# Antibody Fv substitutions against a cyanobacterial putative pterin-4-alpha-carbinolamine dehydratase

Target: MSNSQTSNSQLSEAELKKALGELSGWSIEAGKLHRQYQFKSFVEAFGFMSSLALVAESMGHHPEWFNVYNRVTIDLTTHDAGGITAKDVELARKANQLAK

Starting Fv, numbered sequentially along each chain: VH: EVQLQQSGAELVKPGASVKLSCTASGFKFTLFNIHWVKQRPEQGLEWIGRILPLLDETRYDPKFQGKATITADTSSNSAYLQVSSLTSEDTAVYYCARGTKALRSMDYWGQGTSVTVSS VL: DIQMTQTTSSLSASLGDRVTISCRASQDIFVDLNWYQQKPDGTVKLLIYYASRLESGVPSRFSGSGSGTDYSLTISNLEQEDVATYFCQQYYSDPLTFGGGTKLEIK

In silico complex, binder last:
Amino acid sequence: MSNSQTSNSQLSEAELKKALGELSGWSIEAGKLHRQYQFKSFVEAFGFMSSLALVAESMGHHPEWFNVYNRVTIDLTTHDAGGITAKDVELARKANQLAK
Amino acid sequence: EVQLQQSGAELVKPGASVKLSCTASGFKFTLFNIHWVKQRPEQGLEWIGRILPLLDETRYDPKFQGKATITADTSSNSAYLQVSSLTSEDTAVYYCARGTKALRSMDYWGQGTSVTVSS
Amino acid sequence: DIQMTQTTSSLSASLGDRVTISCRASQDIFVDLNWYQQKPDGTVKLLIYYASRLESGVPSRFSGSGSGTDYSLTISNLEQEDVATYFCQQYYSDPLTFGGGTKLEIK
């Protein structure tokens, strides 16, 4: 089966707006889907990153991210599509679930 | 390639309003924050606020709340700054700048628009 | 509001010198700091973000360092084109705030 029709298309602005309405704490920064998480400690931040890394690997879709102590900054985009796709939105949703 | 072209210099009277424009090219305008920054003569830089055009979402420095209004027109790839109830303290150069990497870094700046409030 | 202080308002140095420009925040900003260069003609350019990361296209003689409340910009091997005013800016919290600037001249 081809994945090209179901997940690799760049979202329209209308689709982005709808997705953002469902993604608490996420917005757009410099053309990418963006959020910063703040945890109580470095251990919790690292645990979150470790869990999300496994999800990202299982999806074959990986974040651009940065960690300083208890803060994790995540930017999501799909280079092959030249913008934000459904995979970016799904990874953002998983990140929110894992951050609870 | 990335360009922010600002409108020309303004000479305005106290008590009036002015609307400055910043036209973007070379990037997906709706997906980048546009910041506005004020610089009075021989003084530092003051952040006024920003807009994310996709969501029409603005943030302002509280000092400019009610004084400045930031808008965007996605059909013309332009952001606007309106400054109202002008006084001599509003005499400044006003810059627009594109946000990048984080909401708050400004990687490309317009050339600036000089506003002079004459008494 | 987070106040950013650059105590040195101007500084004069010779070609080839190494100069350091200081910036202090009124509270911990967790390395959320940018450095900008404003040329005499008014042109503004981002040099450094995240306190120490060099923006693309910026010469490697520029470097940033610091943490907590104390940050610095270092220019090594000073060149004529480095005549400018340098501003730090925090982005840890809104409103974004700038230091007062340090004007660099070459004698």
């Amino acid at each position: 089966m081809s994945n090209s029709q179901t997940s690799n298309s760049q979202l329209s602005e209308a689709e982005l707006k709808k997705a953002l309405g469902e993604l608490s704490g996420w917005s757009i920064e410099a053309g990418k889907l963006h959020r910063q998480y703040q945890f109580k400690s470095f251990v919790e931040a690292f645990g979150f990153m470790s869990s999300l890394a496994l999800v990202a690997e299982s999806m074959g879709h990986h974040p651009e991210w940065f960690n300083v102590y208890n803060r994790v900054t995540i930017d999501l985009t799909t280079h092959d599509a030249g913008g934000i796709t459904a995979k970016d939105v799904e990874l953002a949703r998983k990140a929110n679930q894992l951050a609870k | 390639e990335v360009q922010l072209q600002q409108s020309g210099a303004e000479l305005v009277k106290p008590g009036a309003s002015v609307k400055l424009s910043c036209t973007a090219s070379g990037f997906k305008f709706t997906l980048f924050n546009i910041h506005w920054v004020k610089q009075r003569p021989e003084q530092g830089l003051e952040w006024i606020g920003r807009i994310l055009p996709l969501l029409d979402e603005t943030r302002y420095d509280p000092k400019f709340q009610g004084k400045a209004t930031i808008t965007a027109d996605t059909s013309s790839n332009s952001a606007y700054l309106q400054v109202s109830s002008l006084t001599s303290e509003d005499t400044a150069v006003y810059y627009c700048a594109r946000g990048t990497k984080a909401l708050r870094s400004m990687d490309y700046w317009g050339q600036g628009t000089s506003v002079t409030v004459s008494s | 509001d987070i106040q950013m202080t650059q105590t040195t308002s101007s500084l004069s140095a010779s070609l080839g010198d190494r100069v350091t420009i200081s910036c202090r925040a009124s509270q911990d900003i967790f390395v959320d700091l940018n450095w900008y260069q404003q040329k005499p003609d008014g042109t503004v350019k981002l040099l450094i973000y995240y306190a120490s990361r060099l923006e693309s296209g910026v010469p490697s003689r520029f470097s940033g360092s610091g943490s907590g409340t104390d940050y610095s910009l270092t220019i090594s091997n000073l060149e004529q084109e480095d005549v400018a005013t340098y501003f730090c800016q925090q982005y840890y919290s809104d409103p974004l705030t700038f230091g007062g600037g340090t004007k660099l001249e070459i004698k």

All structures and binding effects here are computed, not measured.

## Heavy-chain Asn33→His

Asn33, in CDR-H1, grazes target Ile28. Does histidine reduce predicted affinity?

No, computed affinity increases. His33 brushes target Ile28 and Glu29, contacts too faint to explain the gain. This mutant becomes the parent sequence.

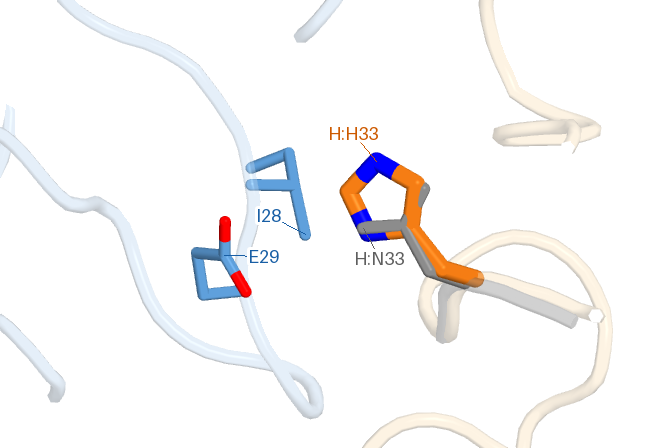
Heavy-chain Asn33→His near target Ile28 and Glu29, with the old side chain gray, the new orange and target residues blue. Only one of the repeated predictions is pictured each time, with dashes for its possible hydrogen bonds; a bond that most other predictions lack is treated as absent in the text.

## Heavy-chain Gly99→Leu and Arg104→Asn, light-chain Arg53→Leu

In CDR-H3, Gly99 skims target Ala30 and Arg104 skims target Glu29; Arg53, in CDR-L2, has no lasting contact. Do these substitutions reduce predicted binding?

No, they increase it greatly, and all are kept. Leu99 grazes target Glu29, Asn104 hydrogen-bonds to target Glu64, and Leu53 rests against target Phe66. Heavy-chain Thr100 and the Lys101 backbone gain hydrogen bonds to Glu29. A better-seated CDR-H3 and added hydrophobic contact may both contribute.

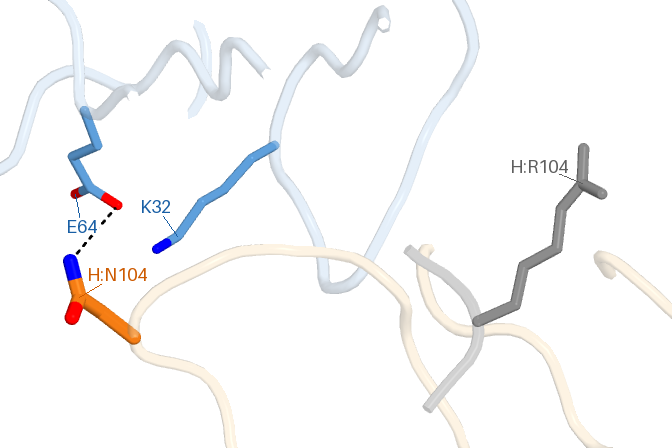
Heavy-chain Arg104→Asn near target Lys32 and Glu64, with the old binder overlaid on the new pose.

## Light-chain Tyr92→Phe

Tyr92, in CDR-L3, lies against target Arg71. Does phenylalanine compromise modelled recognition?

No, predicted recognition is essentially unaffected. Phe92 keeps the contact, so the hydroxyl appears dispensable. The parent sequence stays.

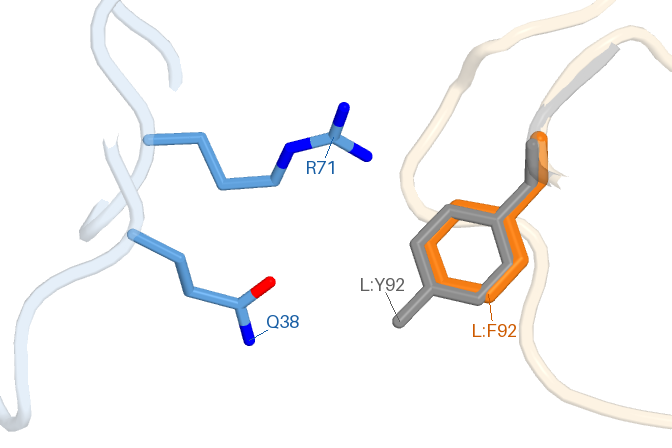
Light-chain Tyr92→Phe near target Gln38 and Arg71.

## Heavy-chain Thr100→Arg and Ala102→Lys

In CDR-H3, Thr100 hydrogen-bonds to target Glu29 and touches target Ala30, while Ala102 sits against Glu29. What do these substitutions do to predicted binding?

They impair it severely and are dropped. Arg100 only grazes Ala30, Lys102 has no stable contact, and the loop loses backbone hydrogen bonds to target Glu29 and Lys32. Positive charge near a glutamate looks attractive, but long side chains probably unseat the loop.

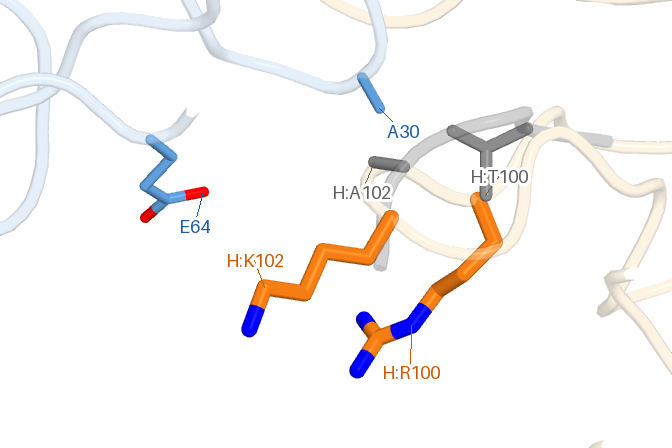
Heavy-chain Thr100→Arg and Ala102→Lys with target Ala30 and Glu64, the old binder overlaid on the new pose.

## Heavy-chain Leu52→Phe

Leu52, in CDR-H2, only just reaches target Ile28. With phenylalanine, is modelled binding tightened or loosened?

Tightened, by the look of the prediction. Phe52 packs against Ile28, its larger ring presumably covering more of this hydrophobic strand residue. The substitution joins the parent sequence.

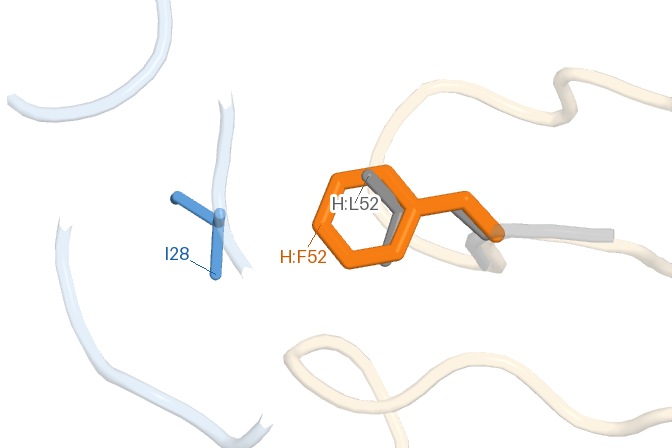
Heavy-chain Leu52→Phe beside target Ile28.

## Heavy-chain Met106→Arg, light-chain Leu96→Trp

Neither Met106 in CDR-H3 nor Leu96 in CDR-L3 consistently touches the target. Does replacing them reduce predicted affinity?

No, computed affinity increases, and both substitutions are kept. Neither new residue makes steady contact, but light-chain Phe30 now meets target Gln38. The benefit may be indirect, through loop positioning, and cannot be assigned to either change.

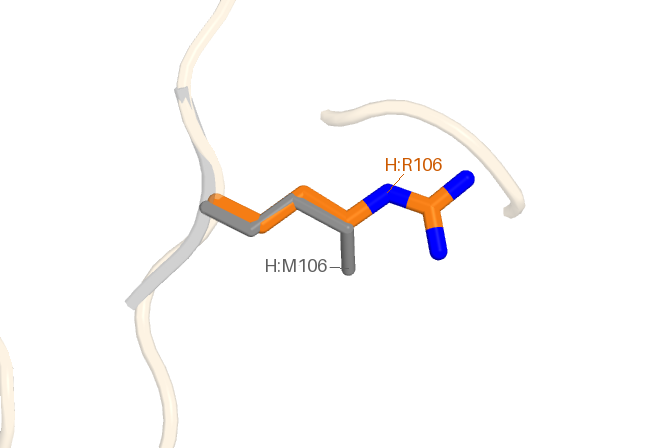
Heavy-chain Met106→Arg, with no target residue near enough to draw.

## Heavy-chain Ala102→Tyr and Asn104→Trp, light-chain Leu53→Trp

Ala102 rests on target Glu29, Asn104 now only brushes target Lys32 and Glu64, and Leu53 touches target Phe66. Do these aromatic substitutions reduce predicted binding?

Yes, they reduce it sharply and are discarded. Tyr102 reaches target His34, but Trp104 makes only glancing contacts and Trp53 loses Phe66. CDR-H3 loses hydrogen bonds to Glu29 and Lys32, suggesting that the added bulk displaces it.

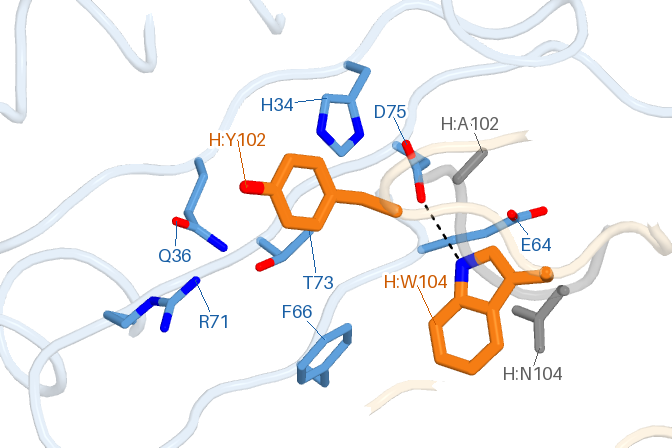
Heavy-chain Ala102→Tyr and Asn104→Trp amid target residues including His34, Glu64 and Asp75.

## Heavy-chain Leu103→Tyr

Leu103, in CDR-H3, nestles against target Trp65, Phe66, Thr73 and Asp75, its backbone hydrogen-bonding to target Lys32 and Asp75. Does tyrosine compromise modelled recognition?

Yes, predicted recognition is compromised, so leucine stays. Tyr103 retains only the Phe66 contact and the Asp75 hydrogen bond. The long polar ring probably fits this site less snugly.

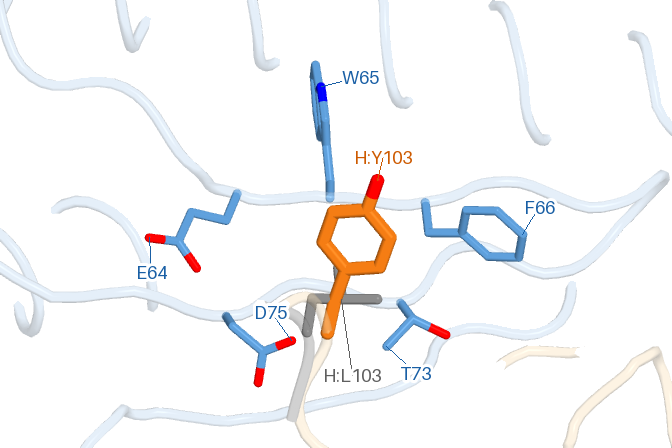
Heavy-chain Leu103→Tyr near target Trp65, Phe66, Thr73 and Asp75.

## Heavy-chain Phe32→Arg and Ala102→Lys

Phe32, in CDR-H1, covers the target loop at Ala30 and Gly31, and Ala102 adjoins target Glu29. What do these substitutions do to predicted binding?

They impair it drastically and are dropped. The mutant cannot be placed reliably, so its contacts are unknown. Losing a flat ring or crowding position 102 could be responsible.

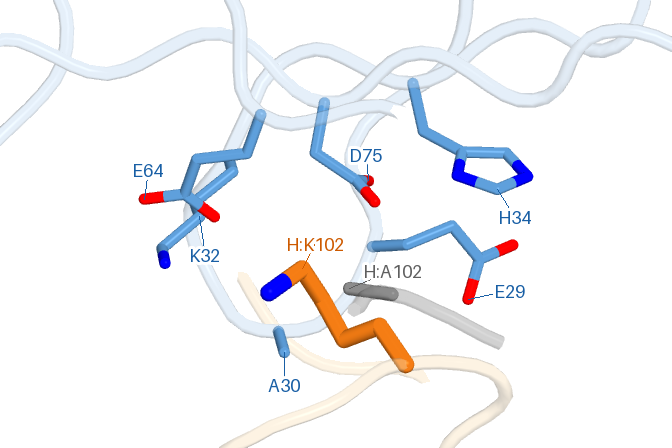
Heavy-chain Ala102→Lys in an uncertain pose near target Glu29, Lys32 and His34.

## Heavy-chain Leu31→Tyr, light-chain Asp32→Tyr

Leu31, in CDR-H1, touches target Leu16 and Ile28 and shares a backbone hydrogen bond with target Gly31. Asp32, in CDR-L1, hydrogen-bonds to target Gln36 and forms a salt bridge with target Arg71. With tyrosine at both, is modelled binding tightened or loosened?

Loosened, the prediction suggests, and neither is kept. Tyr31 trades Ile28 for target Glu13, and Tyr32 merely leans on Gln36 and Arg71. A new hydrogen bond from light-chain Tyr92 to Arg71 apparently cannot offset the losses.

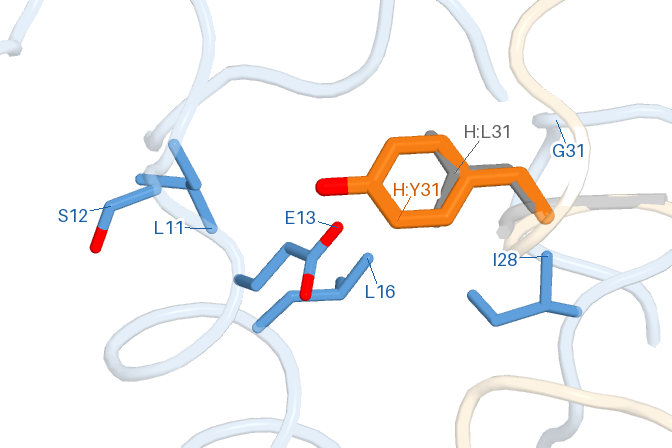
Heavy-chain Leu31→Tyr near target Glu13, Leu16, Ile28 and Gly31.

## Heavy-chain Leu54→Asp

Leu54, in CDR-H2, lies along a target helix at Glu13 and Lys17. Does aspartate reduce predicted affinity?

Yes, computed affinity falls steeply, so leucine stays. Asp54 sits close to Glu13 instead of pairing with Lys17, and heavy-chain Thr30 loses its hydrogen bond to Glu13. Repulsion between the carboxylates is the likely cause.

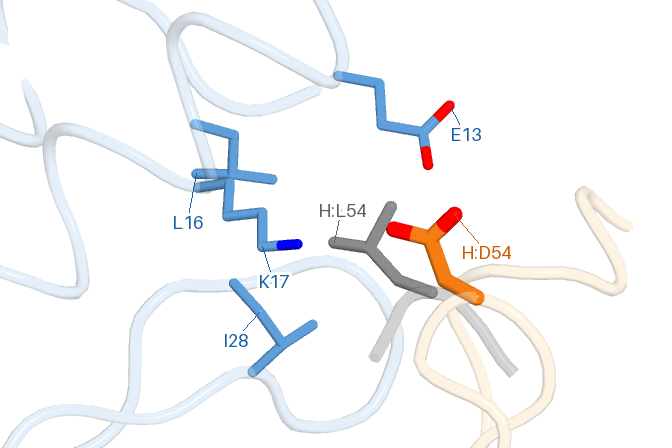
Heavy-chain Leu54→Asp near target Glu13, Leu16 and Lys17.

## Heavy-chain Lys101→Arg

Lys101, in CDR-H3, lies against target Glu29 and hydrogen-bonds to it through the backbone. Does arginine reduce predicted binding?

No, modelled binding holds. Arg101 preserves both interactions, as befits a similar side chain on the same backbone. The parent sequence is unchanged.

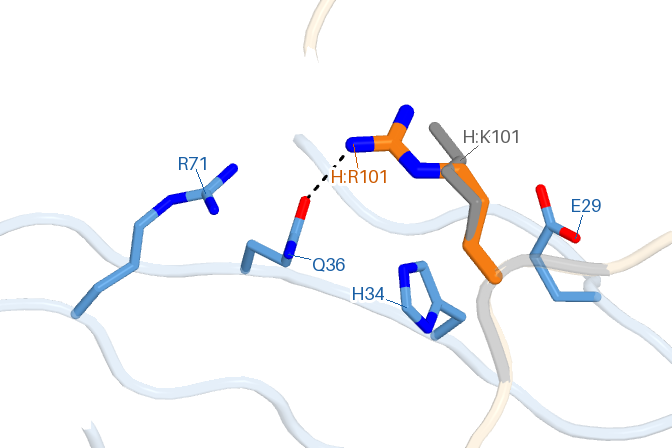
Heavy-chain Lys101→Arg near target Glu29, His34 and Gln36.

## Heavy-chain Thr100→Pro and Leu103→Val

Thr100 engages target Glu29 and Ala30, while Leu103 sits against the target strands around Trp65 and Phe66. Do these substitutions compromise modelled recognition?

Yes, predicted recognition suffers, and both are discarded. Pro100 loses contact, heavy-chain Lys101 loses its hydrogen bond to Glu29, and Val103 keeps its backbone bonds but misses Phe66. Proline lacks threonine's hydroxyl and valine is shorter than leucine; either could matter.

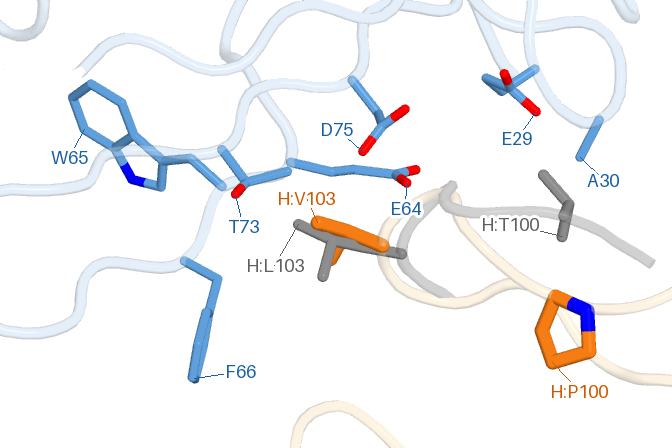
Heavy-chain Thr100→Pro and Leu103→Val near target Glu29, Ala30, Trp65 and Phe66.

## Light-chain Tyr92→Gly

Tyr92 still rests against target Arg71. What does removing its side chain do to predicted binding?

It leaves it about unchanged. Gly92 makes no lasting contact, so the ring itself seems to contribute little. The parent sequence keeps tyrosine.

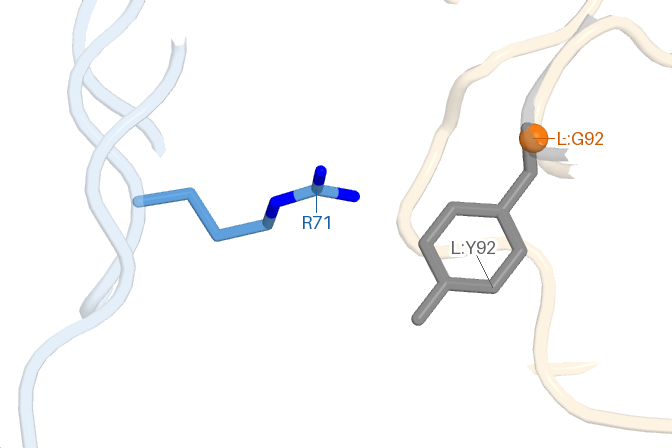
Light-chain Tyr92→Gly beside target Arg71.

## Heavy-chain Leu31→Arg and Phe52→Ile

Leu31 and Phe52 both contact target Ile28, and Leu31 also meets target Leu16 and Gly31. With these substitutions, is modelled binding tightened or loosened?

Loosened, going by the prediction, so neither is adopted. Arg31 keeps those contacts and adds a hydrogen bond to the target Leu11 backbone, but Ile52 only skims Ile28. This fits the earlier preference for phenylalanine, although arginine may share the blame.

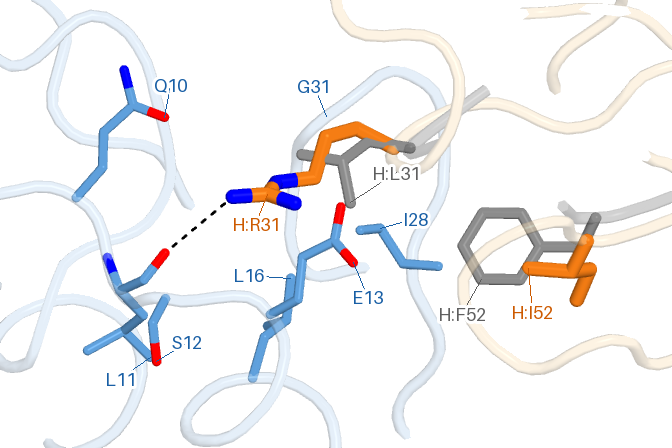
Heavy-chain Leu31→Arg and Phe52→Ile near target Leu11, Leu16 and Ile28.

## Light-chain Phe30→Tyr

Phe30, in CDR-L1, touches target Gln38 and Arg71, with a backbone hydrogen bond to the latter. Does tyrosine reduce predicted affinity?

No, computed affinity seems steady. Tyr30 keeps only the packing against Arg71, suggesting that the other interactions matter little. The parent sequence stays.

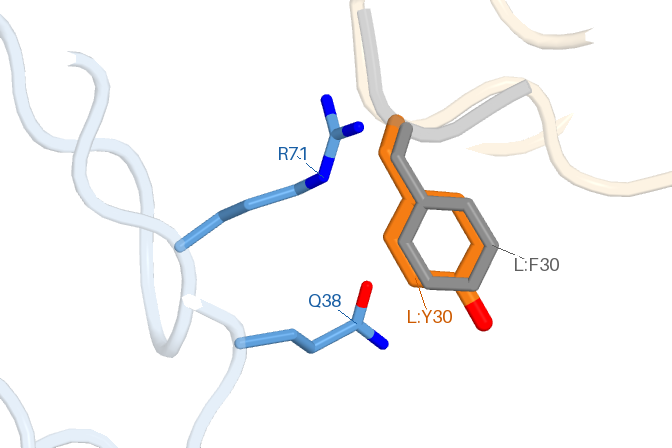
Light-chain Phe30→Tyr near target Gln38 and Arg71.

## What this target wants

The best design, predicted to bind far better than the start, carries heavy-chain Asn33→His, Leu52→Phe, Gly99→Leu, Arg104→Asn and Met106→Arg, plus light-chain Arg53→Leu and Leu96→Trp.

Its sequence: VH: EVQLQQSGAELVKPGASVKLSCTASGFKFTLFHIHWVKQRPEQGLEWIGRIFPLLDETRYDPKFQGKATITADTSSNSAYLQVSSLTSEDTAVYYCARLTKALNSRDYWGQGTSVTVSS VL: DIQMTQTTSSLSASLGDRVTISCRASQDIFVDLNWYQQKPDGTVKLLIYYASLLESGVPSRFSGSGSGTDYSLTISNLEQEDVATYFCQQYYSDPWTFGGGTKLEIK

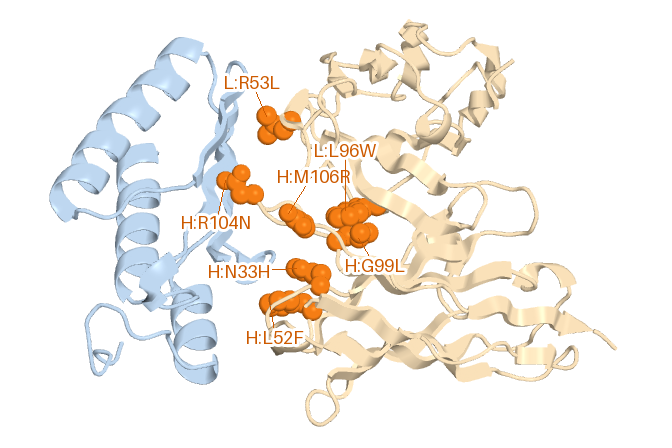
The final complex, with the target pale blue, the binder pale orange and changed side chains as orange spheres.

The predictions favor a CDR-H3 seated closely against the target's strands: heavy-chain Thr100 hydrogen-bonding to target Glu29, lysine or arginine at 101, a small residue at 102, and leucine at 103 against target Trp65 and Phe66.

They also favor hydrophobic heavy-chain residues nearby: Leu31 and Phe52 on target Ile28, Phe32 over target Ala30 and Gly31, and Leu54 along the helix. On the light chain, the preferred design pairs Asp32 with target Arg71 and sets Tyr50 and Leu53 against target Phe66, while position 92 is tolerant and position 30 accepts phenylalanine or tyrosine.

The predictions disfavor negative charge beside target Glu13, tyrosine at heavy-chain 103 and, judging from combined substitutions, long or bulky side chains at heavy-chain 100 and 102.